# Substitutions in a minibinder against a LysR family regulator

The target is a LysR family transcriptional regulator from Bradyrhizobium.

Target sequence: MHKLPILKSLHLFEAVSEFPSFSKAAERLNMTTGAVSYQMRILEIWFGRRLFVRHSSGVRLTSDGEQLKHSCASVFTMLEKGCYELQRRDAGRSVVVGCSTTFLSHSLLPRIGAFRQLHSDIDFVFETDADLNAYPAY

Starting binder sequence: SEIRRIFREHGGNAVVIRVPSPENVEAAVLFAEFLDAEGITVFFRDPDGQIWDTPEFKEYIREERRRRR

Co-folded model of the target and the binder:
Amino acid sequence: MHKLPILKSLHLFEAVSEFPSFSKAAERLNMTTGAVSYQMRILEIWFGRRLFVRHSSGVRLTSDGEQLKHSCASVFTMLEKGCYELQRRDAGRSVVVGCSTTFLSHSLLPRIGAFRQLHSDIDFVFETDADLNAYPAY
Amino acid sequence: SEIRRIFREHGGNAVVIRVPSPENVEAAVLFAEFLDAEGITVFFRDPDGQIWDTPEFKEYIREERRRRR
Repeated sequence: MHKLPILKSLHLFEAVSEFPSFSKAAERLNMTTGAVSYQMRILEIWFGRRLFVRHSSGVRLTSDGEQLKHSCASVFTMLEKGCYELQRRDAGRSVVVGCSTTFLSHSLLPRIGAFRQLHSDIDFVFETDADLNAYPAY
Repeated sequence: SEIRRIFREHGGNAVVIRVPSPENVEAAVLFAEFLDAEGITVFFRDPDGQIWDTPEFKEYIREERRRRR
């Protein structure tokens, strides 16, 4: 099995590679320029190859960088499609339920068992932190 | 927050069902109707954060079905 760098670093590389400079990438990605530069340097160290070159008009990819960008685009497109298809399969027949932990365990779970006898294709996701925080937007 | 207030007012005996997309509505309504028959208080939260009680949400869905016919 071939080794991979941290997948998050490759995903960041793909995003950064769309910009003419690390400062513009950092601005769009809500990061500091230093953080972007550091993460790209770690990735280059992992490969033992330069992926970017600096020049007077900003930053551009090396030939190794272009090859990696192409590979990452293909891989992340396939992964995003697979994740979306899995989520979509469950999305229309799933129910996201906010309730207290006590109510869930003592009152709701027995009733869910009965409900699933009638609707075995419906899945549940429970959010029991509703007492402490607002629900996040999806 | 509105959800915390709802749980406080109902002694933790309420259920908030999230409806993130139109595709979730049928399953959400089926579960809400089941819980209502069991005497459990049910609210809905739409993607914009709007909270609906069960009668309001059922009426909204009935009107949407009527418009789509």

All structures and outcomes here are computed predictions, not laboratory measurements.

## 1. Ser1→Tyr/Phe7→Arg

There is reason to expect that Ser1→Tyr/Phe7→Arg weakens binding, so the starting design stays. Neither residue at binder position 1 makes steady contact. In the first helix, Arg7 keeps phenylalanine's contact with target Cys99 and adds a salt bridge to target Asp129, which may not repay the loss of an aromatic ring.

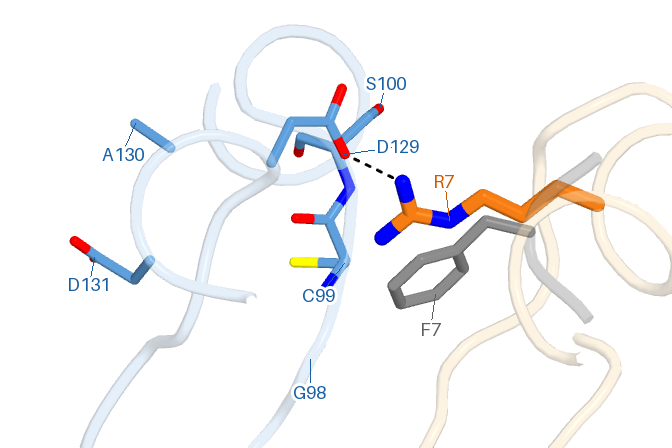
Phe7→Arg, with the old side chain gray, the new one orange, and target residues including Cys99 and Asp129 blue. These views use one predicted model apiece and draw its polar contacts as dashes; some don't hold up in repeat predictions, and the text doesn't count them.

## 2. Ile40→Tyr

For Ile40→Tyr, we'd expect weaker binding than the starting design's. This loop isoleucine rests against target Phe103 and Arg111. Tyrosine keeps the former, hydrogen-bonds to the latter and reaches target Ser107. However, binder Val15 and Leu35 lose target Leu108, and binder Asn13 loses target Phe103, suggesting that the larger ring displaces its neighbors.

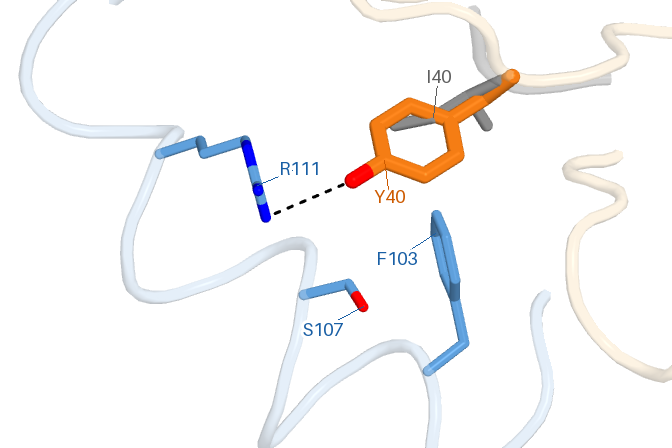
Ile40→Tyr with target Phe103, Ser107 and Arg111.

## 3. Val15→Ser/Glu23→Asp

The Val15→Ser/Glu23→Asp mutant is predicted to be less able to bind. Val15, in the binder's first strand, nestles against target Phe103 and Leu108, which serine only grazes. A small polar group probably suits this hydrophobic patch poorly, though the substitution at loop position 23 also removes a faint contact with target Gly92.

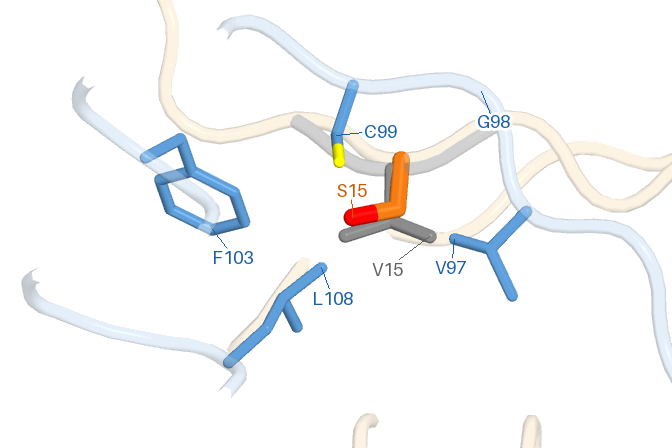
Val15→Ser with target Val97, Phe103 and Leu108.

## 4. Asn13→Arg/Ala28→Ser

Asn13→Arg/Ala28→Ser improves predicted binding, and both substitutions are carried forward. Binder Arg13 keeps asparagine's contact with target Phe103 and adds target Ala137. Binder position 28, in the second helix, still only brushes target Val95, while binder Asn24 trades a hydrogen bond to target Ser94 for contact with target Arg88. Arginine's reach from its loop may help, but neither substitution is tested alone.

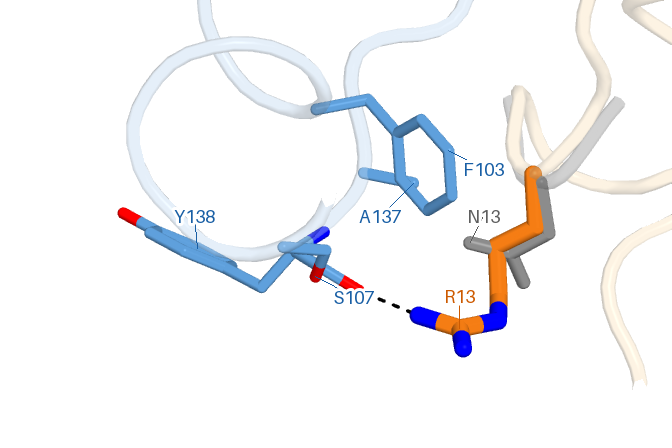
Asn13→Arg with target Phe103 and Ala137, the old binder overlaid on the new pose.

## 5. Ala14→Pro/Leu35→His

Carrying Ala14→Pro/Leu35→His, the binder has a far weaker modelled interaction than the best design so far. Binder Ala14 lightly touches the target and binder Leu35 lies against target Leu108, but the mutant cannot be placed reliably. Proline may distort the first strand, or histidine may suit the second helix's hydrophobic contact poorly.

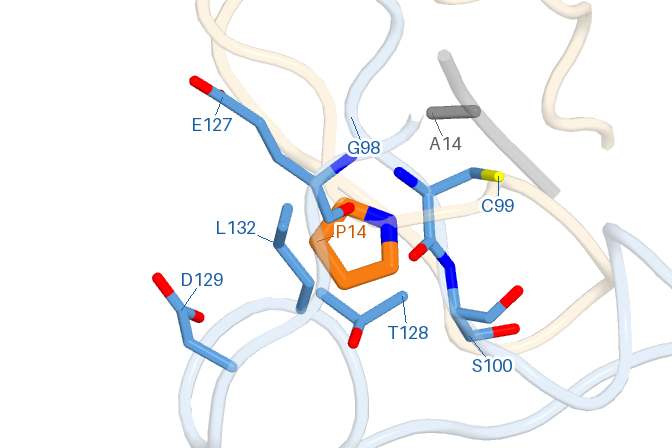
Ala14→Pro, overlaid on the earlier design's pose, with target Gly98, Cys99 and Ser100.

## 6. Gly11→Tyr

Gly11→Tyr is expected to make binding neither stronger nor weaker, and is not kept. The binder's loop glycine skims target Tyr135, Pro136 and Ala137. Tyrosine finds no steady partner, so its ring seems to add little.

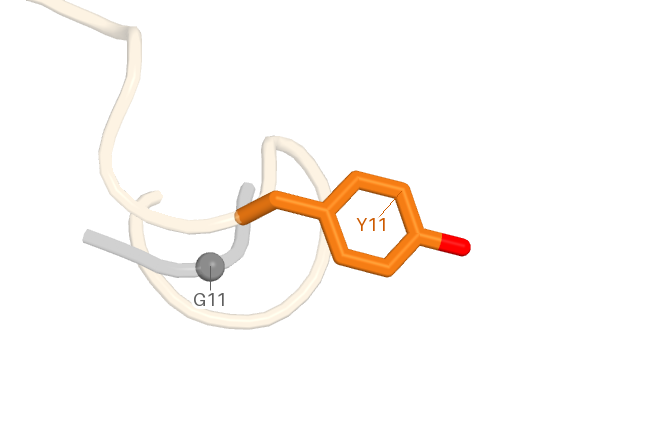
Gly11→Tyr, with no target residue near enough to draw.

## 7. Arg13→Lys/Ile17→Ser

For Arg13→Lys/Ile17→Ser, we'd expect binding far weaker than that of the best design so far. Binder Lys13 loses target Ala137 and scarcely reaches target Phe103. Strand position 17 exchanges hydrophobic contact with target Val95 for a hydrogen bond to the backbone of target Val96. The binder shifts and its Arg18 loses its own backbone bond to that residue, so disturbed strand pairing may contribute.

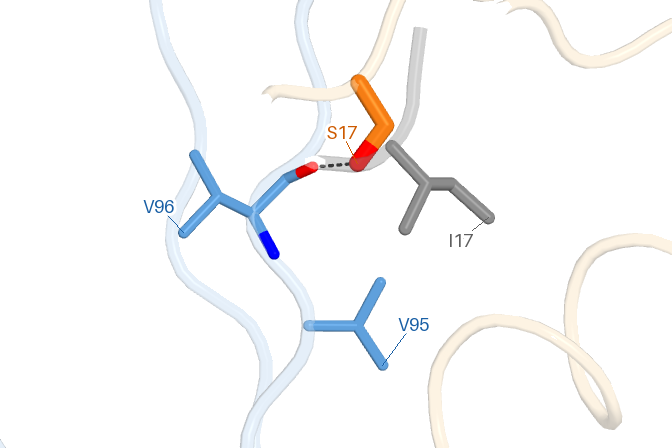
Ile17→Ser with target Val95 and Val96.

## 8. Gly11→Ile/Ser28→Phe

Gly11→Ile/Ser28→Phe is predicted to leave the binder much less able to bind. Its Ile11 makes no lasting contact, and its Phe28 grazes target Ser94 instead of Val95. The binder moves, separating its Ile17 from target Val95. Since position 11 tolerates tyrosine, bulk at position 28 is the likelier cause.

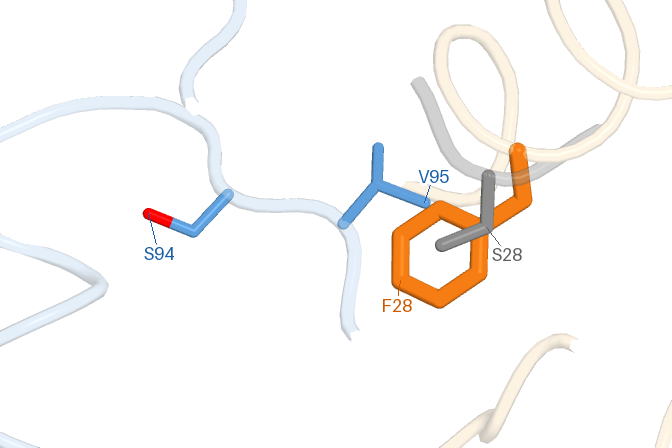
Ser28→Phe with target Ser94 and Val95.

## 9. Phe7→Gln/Arg8→Lys

Phe7→Gln/Arg8→Lys makes predicted binding worse. In the best design so far, binder Phe7 meets target Cys99 and Leu132, and binder Arg8 leans on target Tyr135. Of these contacts, only the one with Cys99 survives, suggesting that the replacements cover this surface less well.

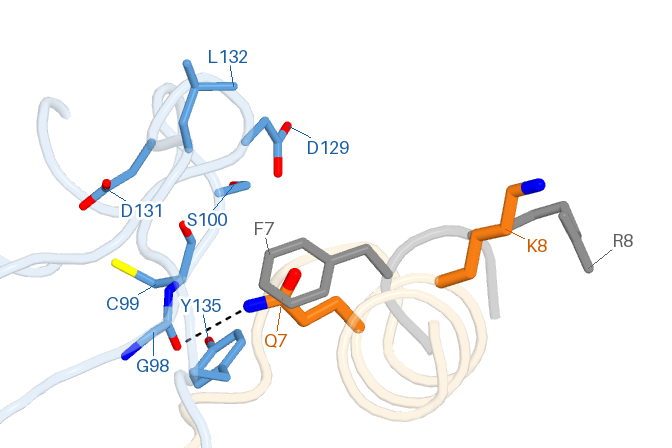
Phe7→Gln/Arg8→Lys with target Cys99, Leu132 and Tyr135.

## 10. Arg13→Ala/Ala27→Lys

With Arg13→Ala/Ala27→Lys, the computed interaction is weaker than that of the best design so far. Binder Ala13 retains target Phe103 but loses Ala137, while binder Lys27 keeps alanine's contact with target Ile122. The pose changes, and binder Ile17 leaves target Val95. Lost reach in the loop or added bulk in the second helix could be responsible.

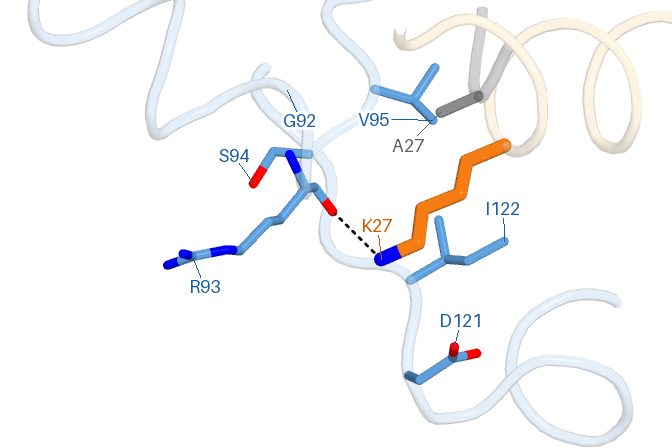
Ala27→Lys with target Arg93, Val95 and Ile122.

## 11. Ala14→Val

There is reason to expect that Ala14→Val strengthens binding, and it joins the best design so far. Like alanine, valine only brushes target Gly98, Cys99 and Phe103, so its own contacts do not explain the gain. Its branched side chain may stabilize the binder's strand. Elsewhere, binder Phe7 gains target Tyr135, while binder Ile3 loses target Leu132.

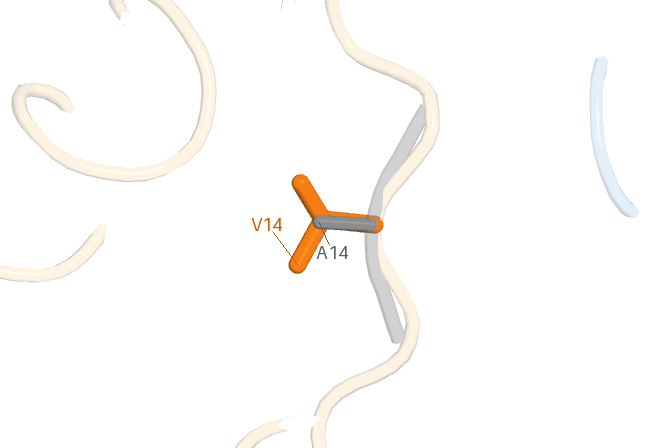
Ala14→Val, with no target residue close enough to show.

## 12. Val15→Phe

For Val15→Phe, we'd expect much weaker binding than that of the best design so far. The ring keeps valine's contacts with target Phe103 and Leu108 and adds target Val97 and Cys99, but binder Phe31 and Phe7, respectively, lose those last two partners. With serine also unfavorable, the site appears to suit a medium-sized hydrophobic residue.

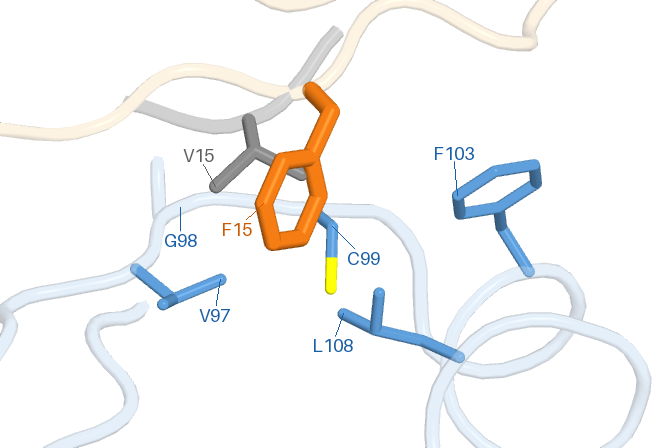
Val15→Phe with target Val97, Cys99, Phe103 and Leu108.

## 13. Ile3→Thr

The Ile3→Thr mutant is predicted to bind less well. Binder Ile3 sits against target Asp131, whereas threonine has no stable contact. Binder Ser1 and Arg4 also let go of that aspartate, so isoleucine may help position the start of the first helix.

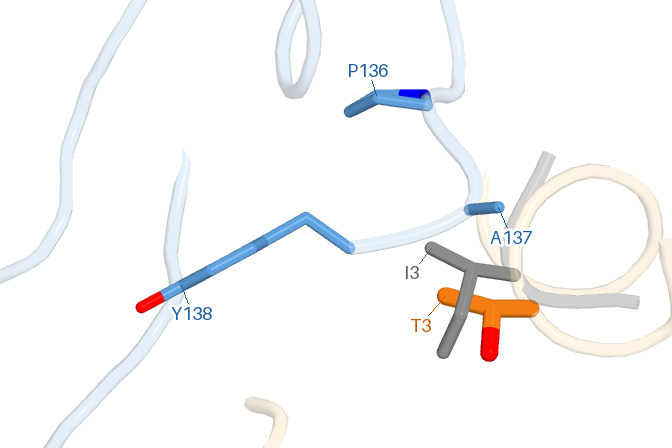
Ile3→Thr with target Pro136, Ala137 and Tyr138, the old binder overlaid on the new pose.

## 14. Ser1→Pro/Arg4→Gln

Ser1→Pro/Arg4→Gln makes modelled binding far worse. Target Asp131 loses its hydrogen bond from binder Ser1 and its salt bridge with binder Arg4; glutamine bonds to target Asn133 instead. Binder Ile3, Phe7 and Arg8 also lose contacts, suggesting a loosening along the first helix.

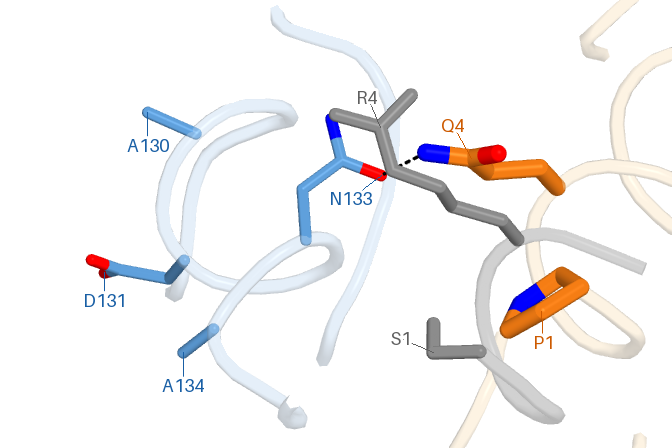
Ser1→Pro/Arg4→Gln with target Asp131, Asn133 and Ala134.

## 15. Arg4→Asn/Arg8→Ile

Carrying Arg4→Asn/Arg8→Ile, the binder forms a weaker predicted interaction. Its Ile8 preserves contact with target Tyr135, but its short, neutral Asn4 cannot form arginine's salt bridge to target Asp131, which binder Ser1 and Ile3 also leave. Position 4 is the likelier source of the loss.

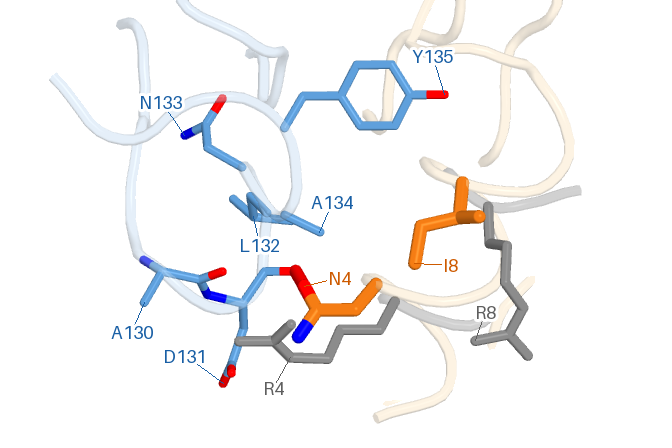
Arg4→Asn/Arg8→Ile with target Asp131, Asn133 and Tyr135.

## 16. Arg4→Ala

Arg4→Ala is expected to weaken binding. Alanine gives up the salt bridge to target Asp131 and the contact with target Ala134, and binder Ile3 and Phe7 lose contacts too. This single substitution isolates arginine's contribution, which probably comes from both charge and length.

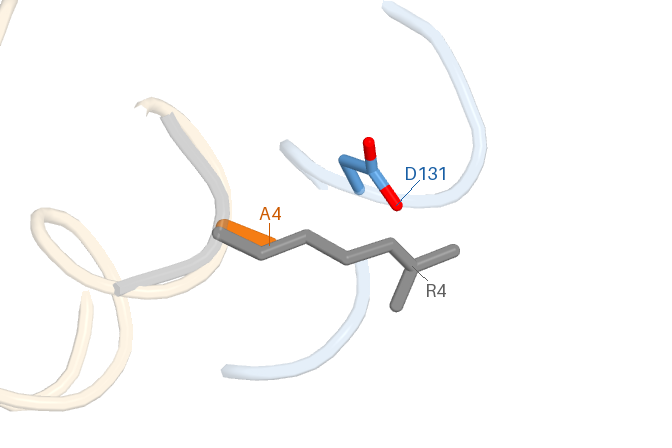
Arg4→Ala with target Asp131, the old binder overlaid on the new pose.

## 17. Glu38→Gln

For Glu38→Gln, we'd expect weaker binding than that of the best design so far. From the binder's second helix, glutamine still lies against target Arg111, but a hydrogen bond replaces the salt bridge. Because the two side chains are similar in size, charge probably makes the difference.

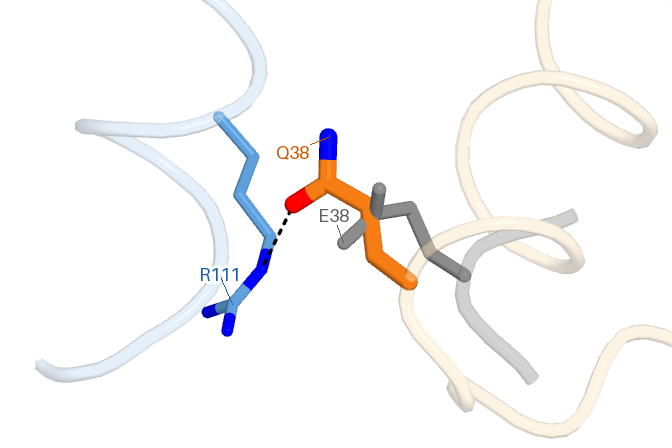
Glu38→Gln with target Arg111.

## The final design and what the target favors

The best design overall is mutant 11, which carries Asn13→Arg/Ala14→Val/Ala28→Ser. It is predicted to bind far better than the starting design, with a confidently modelled interface.

Final sequence: SEIRRIFREHGGRVVVIRVPSPENVEASVLFAEFLDAEGITVFFRDPDGQIWDTPEFKEYIREERRRRR

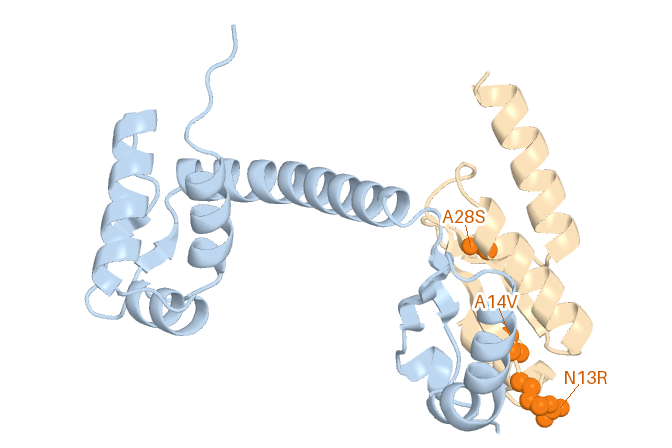
The final complex, with the target pale blue, the binder pale orange and side chains that differ from the start as orange spheres.

The predictions favor a binder strand whose Val16 and Arg18 pair with the backbone of target Gly98 and Val96. They prefer branched hydrophobic residues along it: valine at positions 14 and 15, and probably isoleucine at 17. Binder Arg13 and Ser28 are favored as a pair.

In the second helix, binder Leu30, Phe31, Phe34 and Leu35 cover a largely hydrophobic surface including target Leu108, Ile112 and Phe115, although none is tested alone. In the first helix, the predictions favor isoleucine at position 3 and probably an aromatic ring at 7. They also favor complementary charges, with binder Arg4 opposite target Asp131 and binder Glu38 opposite target Arg111.

The predictions argue against neutralizing those charges, making the hydrophobic contacts polar, or placing large rings at binder positions 15, 40 and probably 28. A side chain that gains contacts of its own can still lower predicted affinity when its neighbors lose theirs.